Nanobody edits against adenosylcobinamide kinase

The target was bacterial adenosylcobinamide kinase: MSGKIILVTGGARSGKSTFAEQYASEQRKTVAYIATAQIYDTEMQERVTMHRERRPNNWLTYEAPYADADTIKAAAASADVILFDCLTLYTSNLLLSSEAHKHREERVSYILNRVEQLIEAARQSTATVIFVTNEVGLGIVPDNALAREYRDMAGWVNQKVAASAEEVYLVVSGLPVELKKLAVKLGEGGVRHG

The starting nanobody, numbered sequentially along the chain, was: EVQLVESGGGLVQPGGSLRLSCAASGGTHGLAESGWFRQAPGKEREFVAAINLLIESTAYADSVKGRFTISADNSKNTAYLQMNSLKPEDTAVYYCAKLEGGRPTDWGQGTLVTVSS

Predicted starting complex, target first:
């Protein structure tokens, strides 16, 4: 049985988190929430720290700044829907981990491979996995090289997950649009409108 | 190899405010992720606040939420901690740290904040 992947993206303050939470809730199934915000204590140094606590709305919460395939597997064992919040925080965590690779190409390969592992785990599960992310590249171009590298990386991560997702939602000003219903497919002889 | 210098500490009455600054020099990446920690006499160093400029996110210890605000100015390579509604239990040496994936890798020398009548 193959897990369903959904991507929800948008800008800062777009309503994307609210939409993703509502989407998850409207499935009327058990939900696990994977939080990727950093944890600032000594155990953060070990990278794979999962904390489980109940949300006020009865969602199980996994605190996993460095989520991996085992994170998805554990969440899928306890829930039918997984809300992964978020890919841009996750990407930042990986990029800023200084034991990562010294060369840009190695950092790119590392991060994309980690994201591929999440996608593969989601596919092998019975859960619907909703990834939340940002359209970082639509903002102001940053004034420093590391922030520009992060911007590029976030864009590539979004493309990789979107390619695997059955549904991709862009939320703008609180209004979600399902992009795969609108996306143009290019082929021989030009652009097709649908 | 980054050098961090804190400033802005001092003596202040309960209910007062202070703004701490942390200027970074050297190193190659500045303060893309940085934090403030504090150590009261006889206690372990504890987390106060962190900021990640790549994603514009902040985190705070529960004891300071709503009273302290972390910010940074990437063009000046400087992080700030605005401390409002100060209490005697906020008395400590405050340290700025450069963070790499949440892990402190470089520390400043600290600046003393004393909150007392």
């Amino acid at each position: 049985m193959s897990g369903k992947i959904i991507l929800v993206t948008g800008g800062a303050r777009s309503g994307k988190s609210t939409f993703a939470e509502q989407y998850a809730s409207e499935q009327r199934k058990t939900v696990a929430y994977i939080a990727t915000a950093q944890i600032y204590d000594t155990e953060m140094q070990e990278r794979v720290t999962m904390h489980r606590e109940r949300r006020p709305n009865n969602w199980l919460t996994y605190e996993a700044p460095y989520a991996d395939a085992d994170t998805i597997k554990a969440a899928a064992a306890s829930a039918d829907v997984i809300l992964f919040d978020c890919l841009t925080l996750y990407t930042s965590n990986l990029l800023l981990s200084s034991e990562a690779h010294k060369h840009r190409e190695e950092r790119v390969s590392y991060i994309l491979n980690r994201v591929e592992q999440l996608i593969e785990a989601a596919r092998q599960s019975t859960a619907t996995v909703i990834f939340v992310t940002n359209e970082v590249g639509l903002g102001i171009v940053p004034d420093n090289a590391l922030a520009r590298e992060y911007r590029d990386m976030a864009g590539w991560v979004n493309q990789k997950v979107a390619a695997s997702a059955e549904e991709v939602y862009l939320v703008v000003s609180g209004l979600p649009v399902e992009l795969k219903k609108l996306a143009v497919k290019l082929g021989e002889g030009g652009v097709r409108h649908g | 190899e980054v050098q961090l210098v804190e400033s802005g500490g001092g003596l202040v009455q309960p209910g007062g405010s202070l703004r701490l600054s942390c200027a970074a020099s050297g190193g190659t990446h500045g303060l893309a992720e940085s934090g403030w920690f504090r150590q009261a006499p006889g206690k372990e160093r504890e987390f106060v606040a962190a900021i990640n400029l790549l994603i514009e996110s902040t985190a705070y210890a529960d004891s300071v939420k709503g009273r302290f605000t972390i910010s940074a100015d990437n063009s000046k390579n400087t992080a700030y901690l605005q401390m409002n509604s100060l209490k005697p239990e906020d008395t400590a040496v405050y340290y700025c740290a450069k963070l790499e994936g949440g892990r402190p890798t470089d520390w400043g020398q600290g600046t003393l904040v004393t909150v007392s009548s």

All structures and binding outcomes here were computed, and none was checked by experiment.

The first variant combined N52Y and L54P in CDR2 with R103N in CDR3. Asn52 and Arg103 had hydrogen-bonded to target Ser92 and Gln45 respectively, while Leu54 lay against target Leu96, Ala147 and Tyr150. Predicted binding was greatly reduced, so the starting design remained the parent. The variant could not be placed reliably on the target. Tyrosine may have crowded a polar site, or proline distorted the loop, but the effects could not be separated.

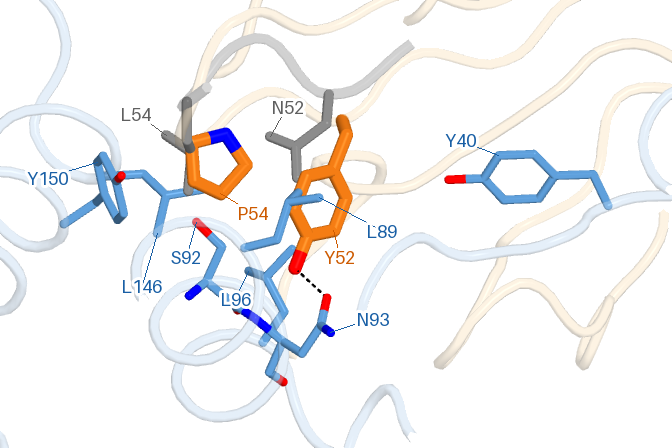
L54P and N52Y, with old side chains in gray, new ones in orange, and target residues including Ser92, Leu96 and Tyr150 in blue. Dashes in these pictures mark polar contacts in a single prediction; the description keeps to bonds found in a majority of the models.

I55V shortened a CDR2 residue that touched target Leu89 and Tyr150. Predicted affinity was higher, and this variant became the parent. Valine kept both partners, so the contacts did not explain the gain. Possibly the smaller branched side chain fitted the same hydrophobic surface more comfortably.

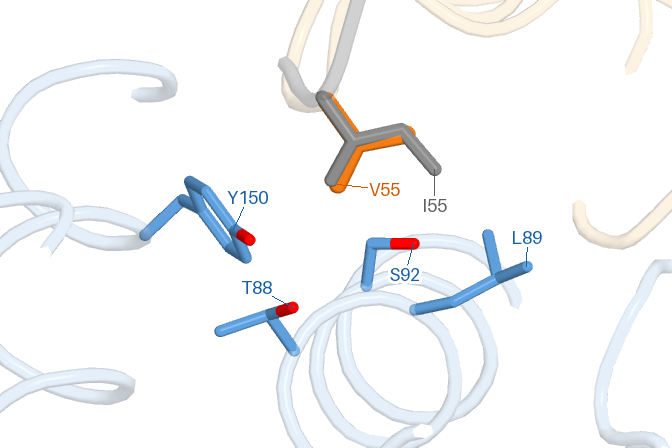
I55V beside target Thr88, Leu89, Ser92 and Tyr150.

L54F and A59L enlarged two CDR2 residues. Leu54 had rested on target Leu96, Leu146, Ala147 and Tyr150, and Ala59 on target Tyr40. The pair was expected to reduce affinity sharply and was dropped. Phe54 additionally reached target Ser92 and Leu95, and Leu59 reached target Met44 and Arg47, but the nanobody shifted. Its Val55 left target Tyr150, and its Gly101 lost backbone hydrogen bonds to target Tyr66 and Leu96. The added bulk probably made new contacts at the expense of the overall fit.

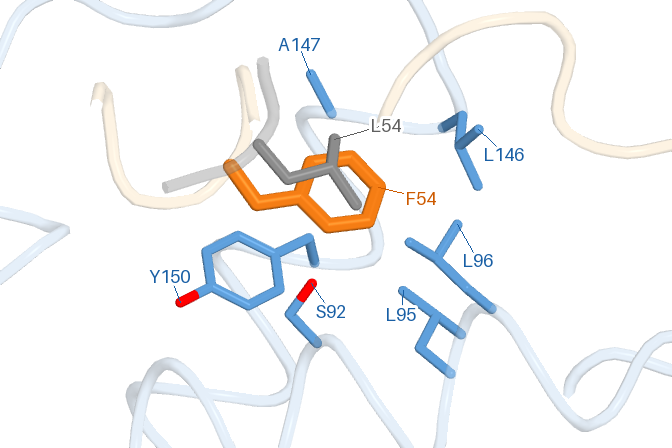
L54F among target Ser92, Leu95, Leu96, Leu146 and Tyr150.

Next came H29F in CDR1 and G101R in CDR3. In the parent, His29 had no consistent partner, while the Gly101 backbone hydrogen-bonded to target Gln38, Tyr66 and Leu96. Predicted binding was improved, and both edits were carried forward. Phe29 settled against target Leu96, Ser98, Glu99, Arg107 and Leu146, and the backbones of binder Thr28 and Phe29 hydrogen-bonded to that glutamate. Arg101 traded the glycine's hydrogen bonds for packing against target Tyr66 and Ser97. Anchoring CDR1 with a hydrophobic ring plausibly helped, though neither edit was tested alone.

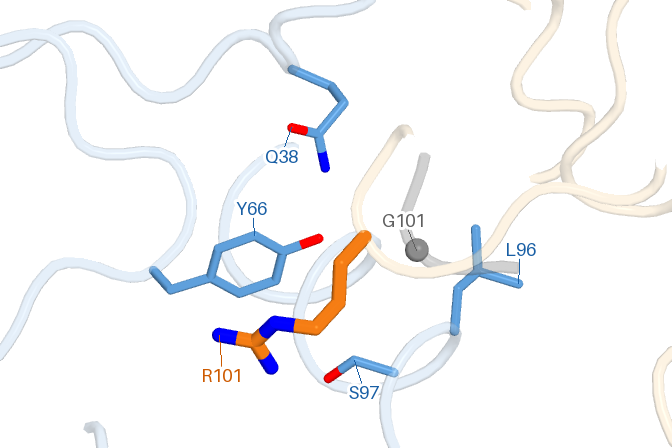
G101R with target Gln38, Tyr66, Leu96 and Ser97.

E33D in CDR1 was combined with R101G and R103I. Glu33 had packed against and hydrogen-bonded to target Tyr40, Arg101 had touched target Tyr66 and Ser97, and Arg103 had only grazed target Gln45. Predicted affinity was much lower, and the parent stayed. Asp33 touched target Leu96 instead of Tyr40, Gly101 regained backbone bonds to target Gln38 and Tyr66, and Ile103 found no lasting partner. Removing two arginines may have mattered as well as shortening the acid.

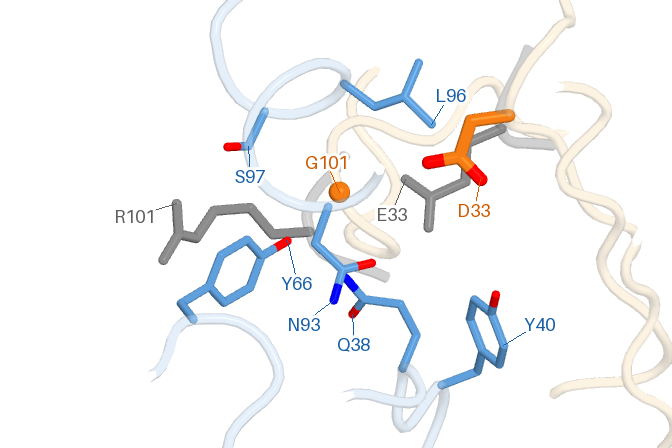
R101G and E33D near target Gln38, Tyr40, Tyr66 and Leu96.

L54Y came with the CDR3 edits L99H and G102E. Leu54 had sat among target Ser92, Leu96, Leu146, Ala147 and Tyr150. Leu99 had touched target Tyr40, and Gly102 had skimmed target Gln38, Ile39, Tyr40 and Tyr66. The set was discarded because predicted binding was severely reduced. No dependable bound arrangement emerged. Crowding at 54 or 102 was a reasonable guess, as was a poorer match between the more polar histidine and target Tyr40.

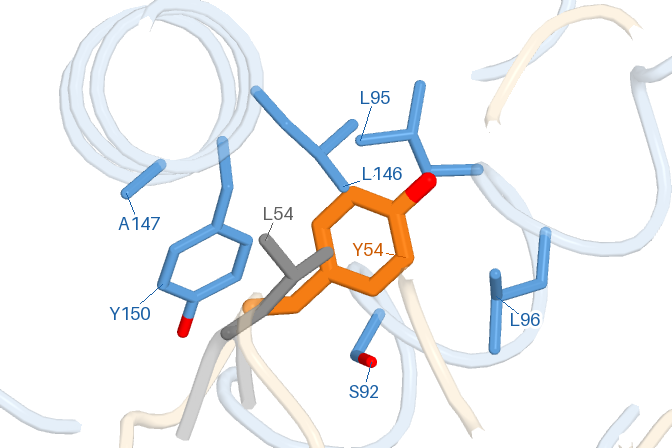
L54Y with target Ser92, Leu96, Leu146 and Tyr150.

T28D changed a CDR1 threonine that lay against target Glu99 and hydrogen-bonded to it through the backbone. Predicted affinity was lower, so threonine stayed. Asp28 made no stable contact, and neighboring Phe29 lost its own bond to target Glu99 along with its packing against target Leu96 and Arg107. Repulsion between the two acids probably loosened this stretch of the loop.

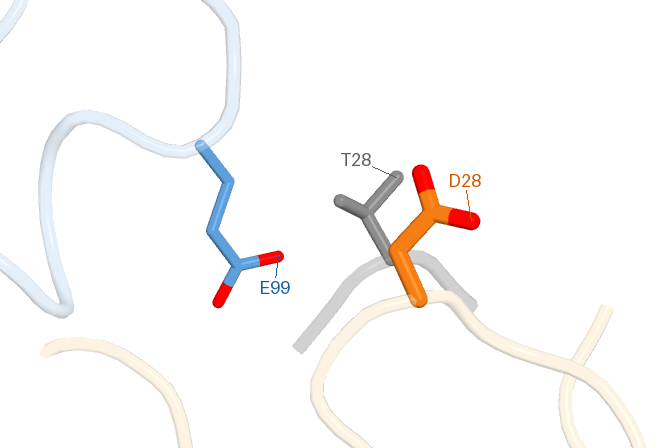
T28D and target Glu99.

Another variant carried F29I, L54Y and the CDR3 edit K98N. Phe29 had touched target Leu96, Ser98, Glu99, Arg107 and Leu146, Leu54 had occupied the patch around target Tyr150, and Lys98 had formed a salt bridge with target Glu99. Predicted binding was strongly reduced, and none was kept. Ile29 retained only target Glu99, and the salt bridge vanished. Tyr54 gained target Leu95 but lost Ser92 and Ala147. Binder Thr28 also let go of target Glu99, suggesting that the whole grip on that region had weakened.

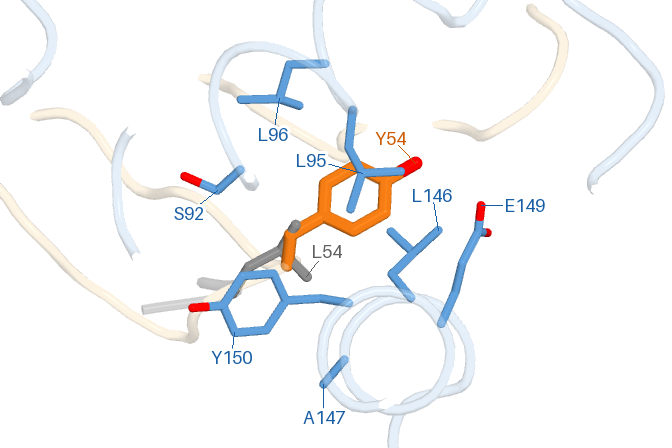
L54Y amid target Leu95, Leu96, Leu146, Glu149 and Tyr150.

A32S in CDR1 was tried with N52F and G102Q. Ala32 had brushed target Leu96 and Leu146, Asn52 had hydrogen-bonded to target Ser92, and Gly102 had lain close to target residues 38 to 40 and Tyr66. These edits were expected to reduce affinity greatly, leaving the parent in place. The variant's position on the target was too uncertain to read contacts from. A phenylalanine side chain cannot replace asparagine's hydrogen bond, and both it and glutamine may have lacked room.

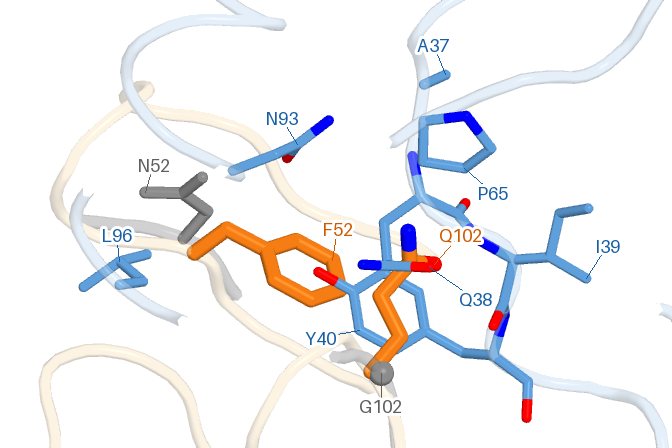
G102Q and N52F overlaid on the parent's pose, near target Gln38, Tyr40, Asn93 and Leu96.

E33N alone replaced the glutamate that packed against and hydrogen-bonded to target Tyr40. Predicted binding was essentially unchanged, and the parent was retained. Asn33 touched target Leu96 instead. The bond to Tyr40 therefore seemed replaceable, which suggested that its loss alone had not explained the earlier result with E33D.

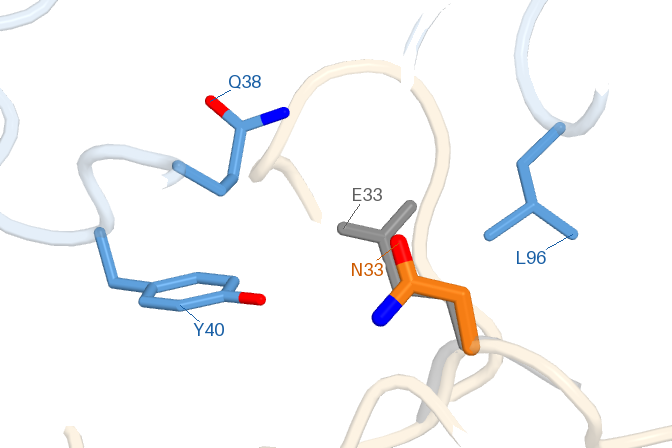
E33N with target Gln38, Tyr40 and Leu96.

A32G and S34G in CDR1 accompanied E100H in CDR3. Ala32 had lightly touched target Leu96 and Leu146, Ser34 had no regular partner, and Glu100 had sat near target Glu99. The combination was expected to enhance affinity and became the parent. His100 lay against target Ser97, Gly32 grazed target Leu96, and Gly34 stayed out of contact. Binder Val55 and Arg101 lost their respective contacts with target Leu89 and Ser97. Relief of repulsion between the glutamates was a likely reason for the gain, although the glycines could also have helped CDR1 settle.

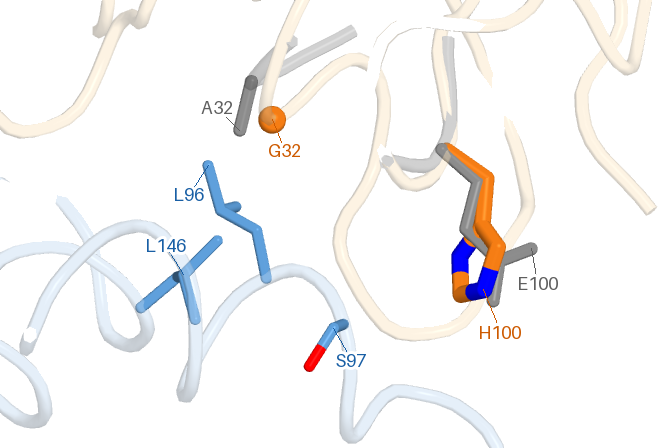
E100H and A32G beside target Leu96, Ser97 and Leu146.

S57D in CDR2 was joined by G102A and R103P. Ser57 had just reached target Leu89, Gly102 had skimmed target residues 38 to 40, Gln45 and Tyr66, and Arg103 had packed against and hydrogen-bonded to that glutamine. Predicted affinity was far lower, and the edits were dropped. Neither Asp57 nor Pro103 held a contact, while Ala102 grazed target Gln38 and Tyr66. Binder Ala59 left target Tyr40, binder Arg101 left target Tyr66, and binder His100 changed partners. Replacing glycine and adding an adjacent proline may have reshaped CDR3.

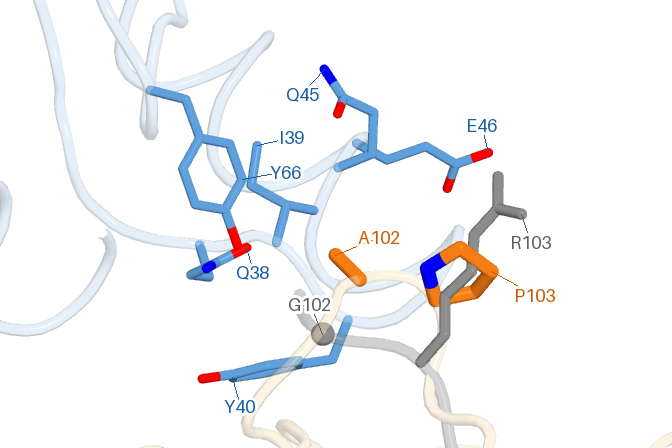
G102A and R103P near target Gln38, Tyr40, Gln45 and Tyr66.

T28K, G32F and K98N were made together. Thr28 had touched target Glu99, Lys98 had formed the salt bridge to it, and Gly32 had brushed target Leu96. Predicted binding was heavily reduced, so the parent stood. Phe32 reached target Asn144 and Leu146, but Lys28 and Asn98 had no stable partners. Binder Phe29 lost target Leu95 and Arg107, plus its backbone bond to Glu99. The new ring may have displaced Phe29, compounding the loss of the salt bridge.

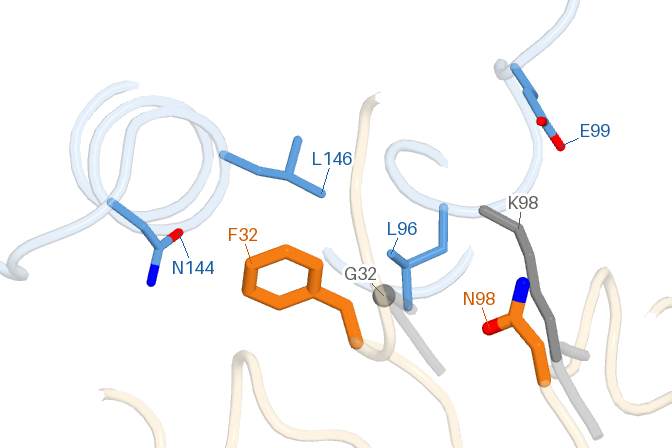
G32F and K98N with target Leu96, Glu99, Asn144 and Leu146.

L99F put an aromatic ring where a CDR3 leucine had rested on target Tyr40. Predicted affinity was about the same, and leucine was kept. Phe99 also lay against that tyrosine, and binder Arg101 regained target Ser97. Either hydrophobic side chain apparently served here.

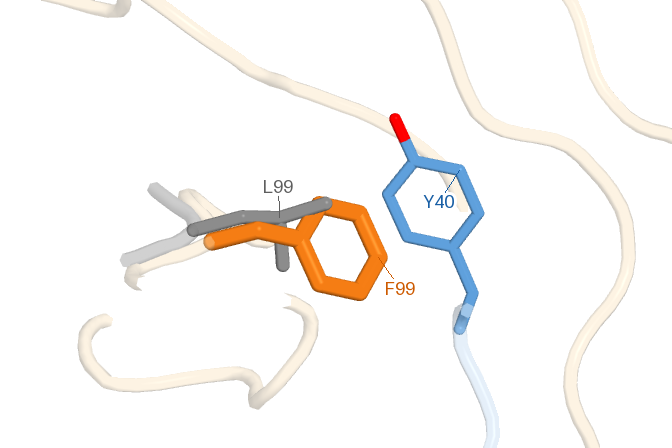
L99F beside target Tyr40.

E33N was then tried in the current parent, where Glu33 still packed against and hydrogen-bonded to target Tyr40. Predicted binding was again roughly unchanged, and the edit was not adopted. This time Asn33 preserved both interactions, suggesting that they did not require a negative charge.

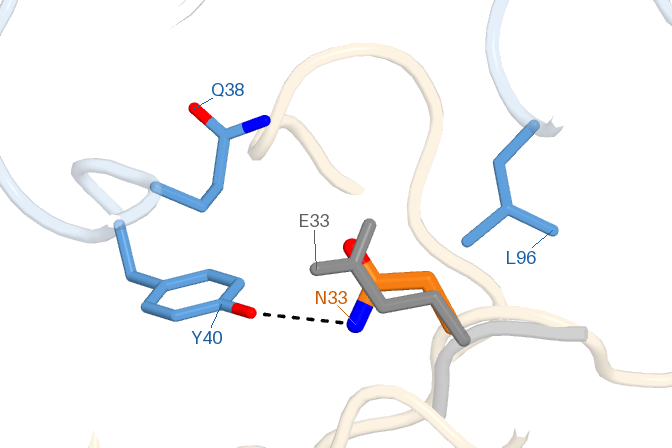
E33N in the later parent, with target Gln38, Tyr40 and Leu96.

The best design overall carried H29F, A32G, S34G, I55V, E100H and G101R. Its interface was modelled with confidence, and its predicted affinity was much higher than that of the starting nanobody. Its sequence was: EVQLVESGGGLVQPGGSLRLSCAASGGTFGLGEGGWFRQAPGKEREFVAAINLLVESTAYADSVKGRFTISADNSKNTAYLQMNSLKPEDTAVYYCAKLHRGRPTDWGQGTLVTVSS

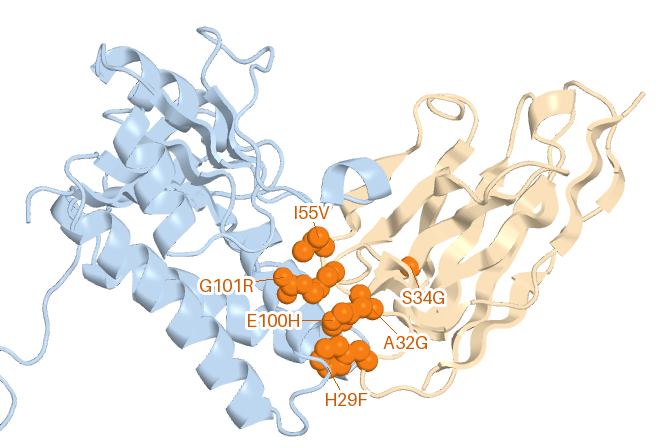
The final complex, with the target in pale blue, the nanobody in pale orange, and side chains that differ from the start as orange spheres.

The predictions favored a binder that covered the target's helical hydrophobic surface with closely fitted side chains: Phe29 against target Leu95, Leu96 and Leu146, Leu54 against target Leu96, Leu146 and Tyr150, and a compact Val55 against that tyrosine. Target Tyr40 was a second anchor, surrounded by binder Phe47, Ala50, Ala59, leucine or phenylalanine at 99, and glutamate or asparagine at 33. Around target Glu99, the preferred binder had Thr28, a backbone hydrogen bond from Phe29, a positive Lys98 and histidine in place of an acid at 100. Binder Asn52 and Arg103 supplied hydrogen bonds to target Ser92 and Gln45, while binder Arg101 lay against target Tyr66.

The predictions disfavored aspartate at binder position 28, next to target Glu99. They also went against variants with aromatic rings at 32, 52 or 54, proline at 54 or 103, a larger residue at 59, or replacements for Lys98, Gly102 or Arg103. Those edits only appeared in combinations, so each is a caution whose individual cost remains unknown.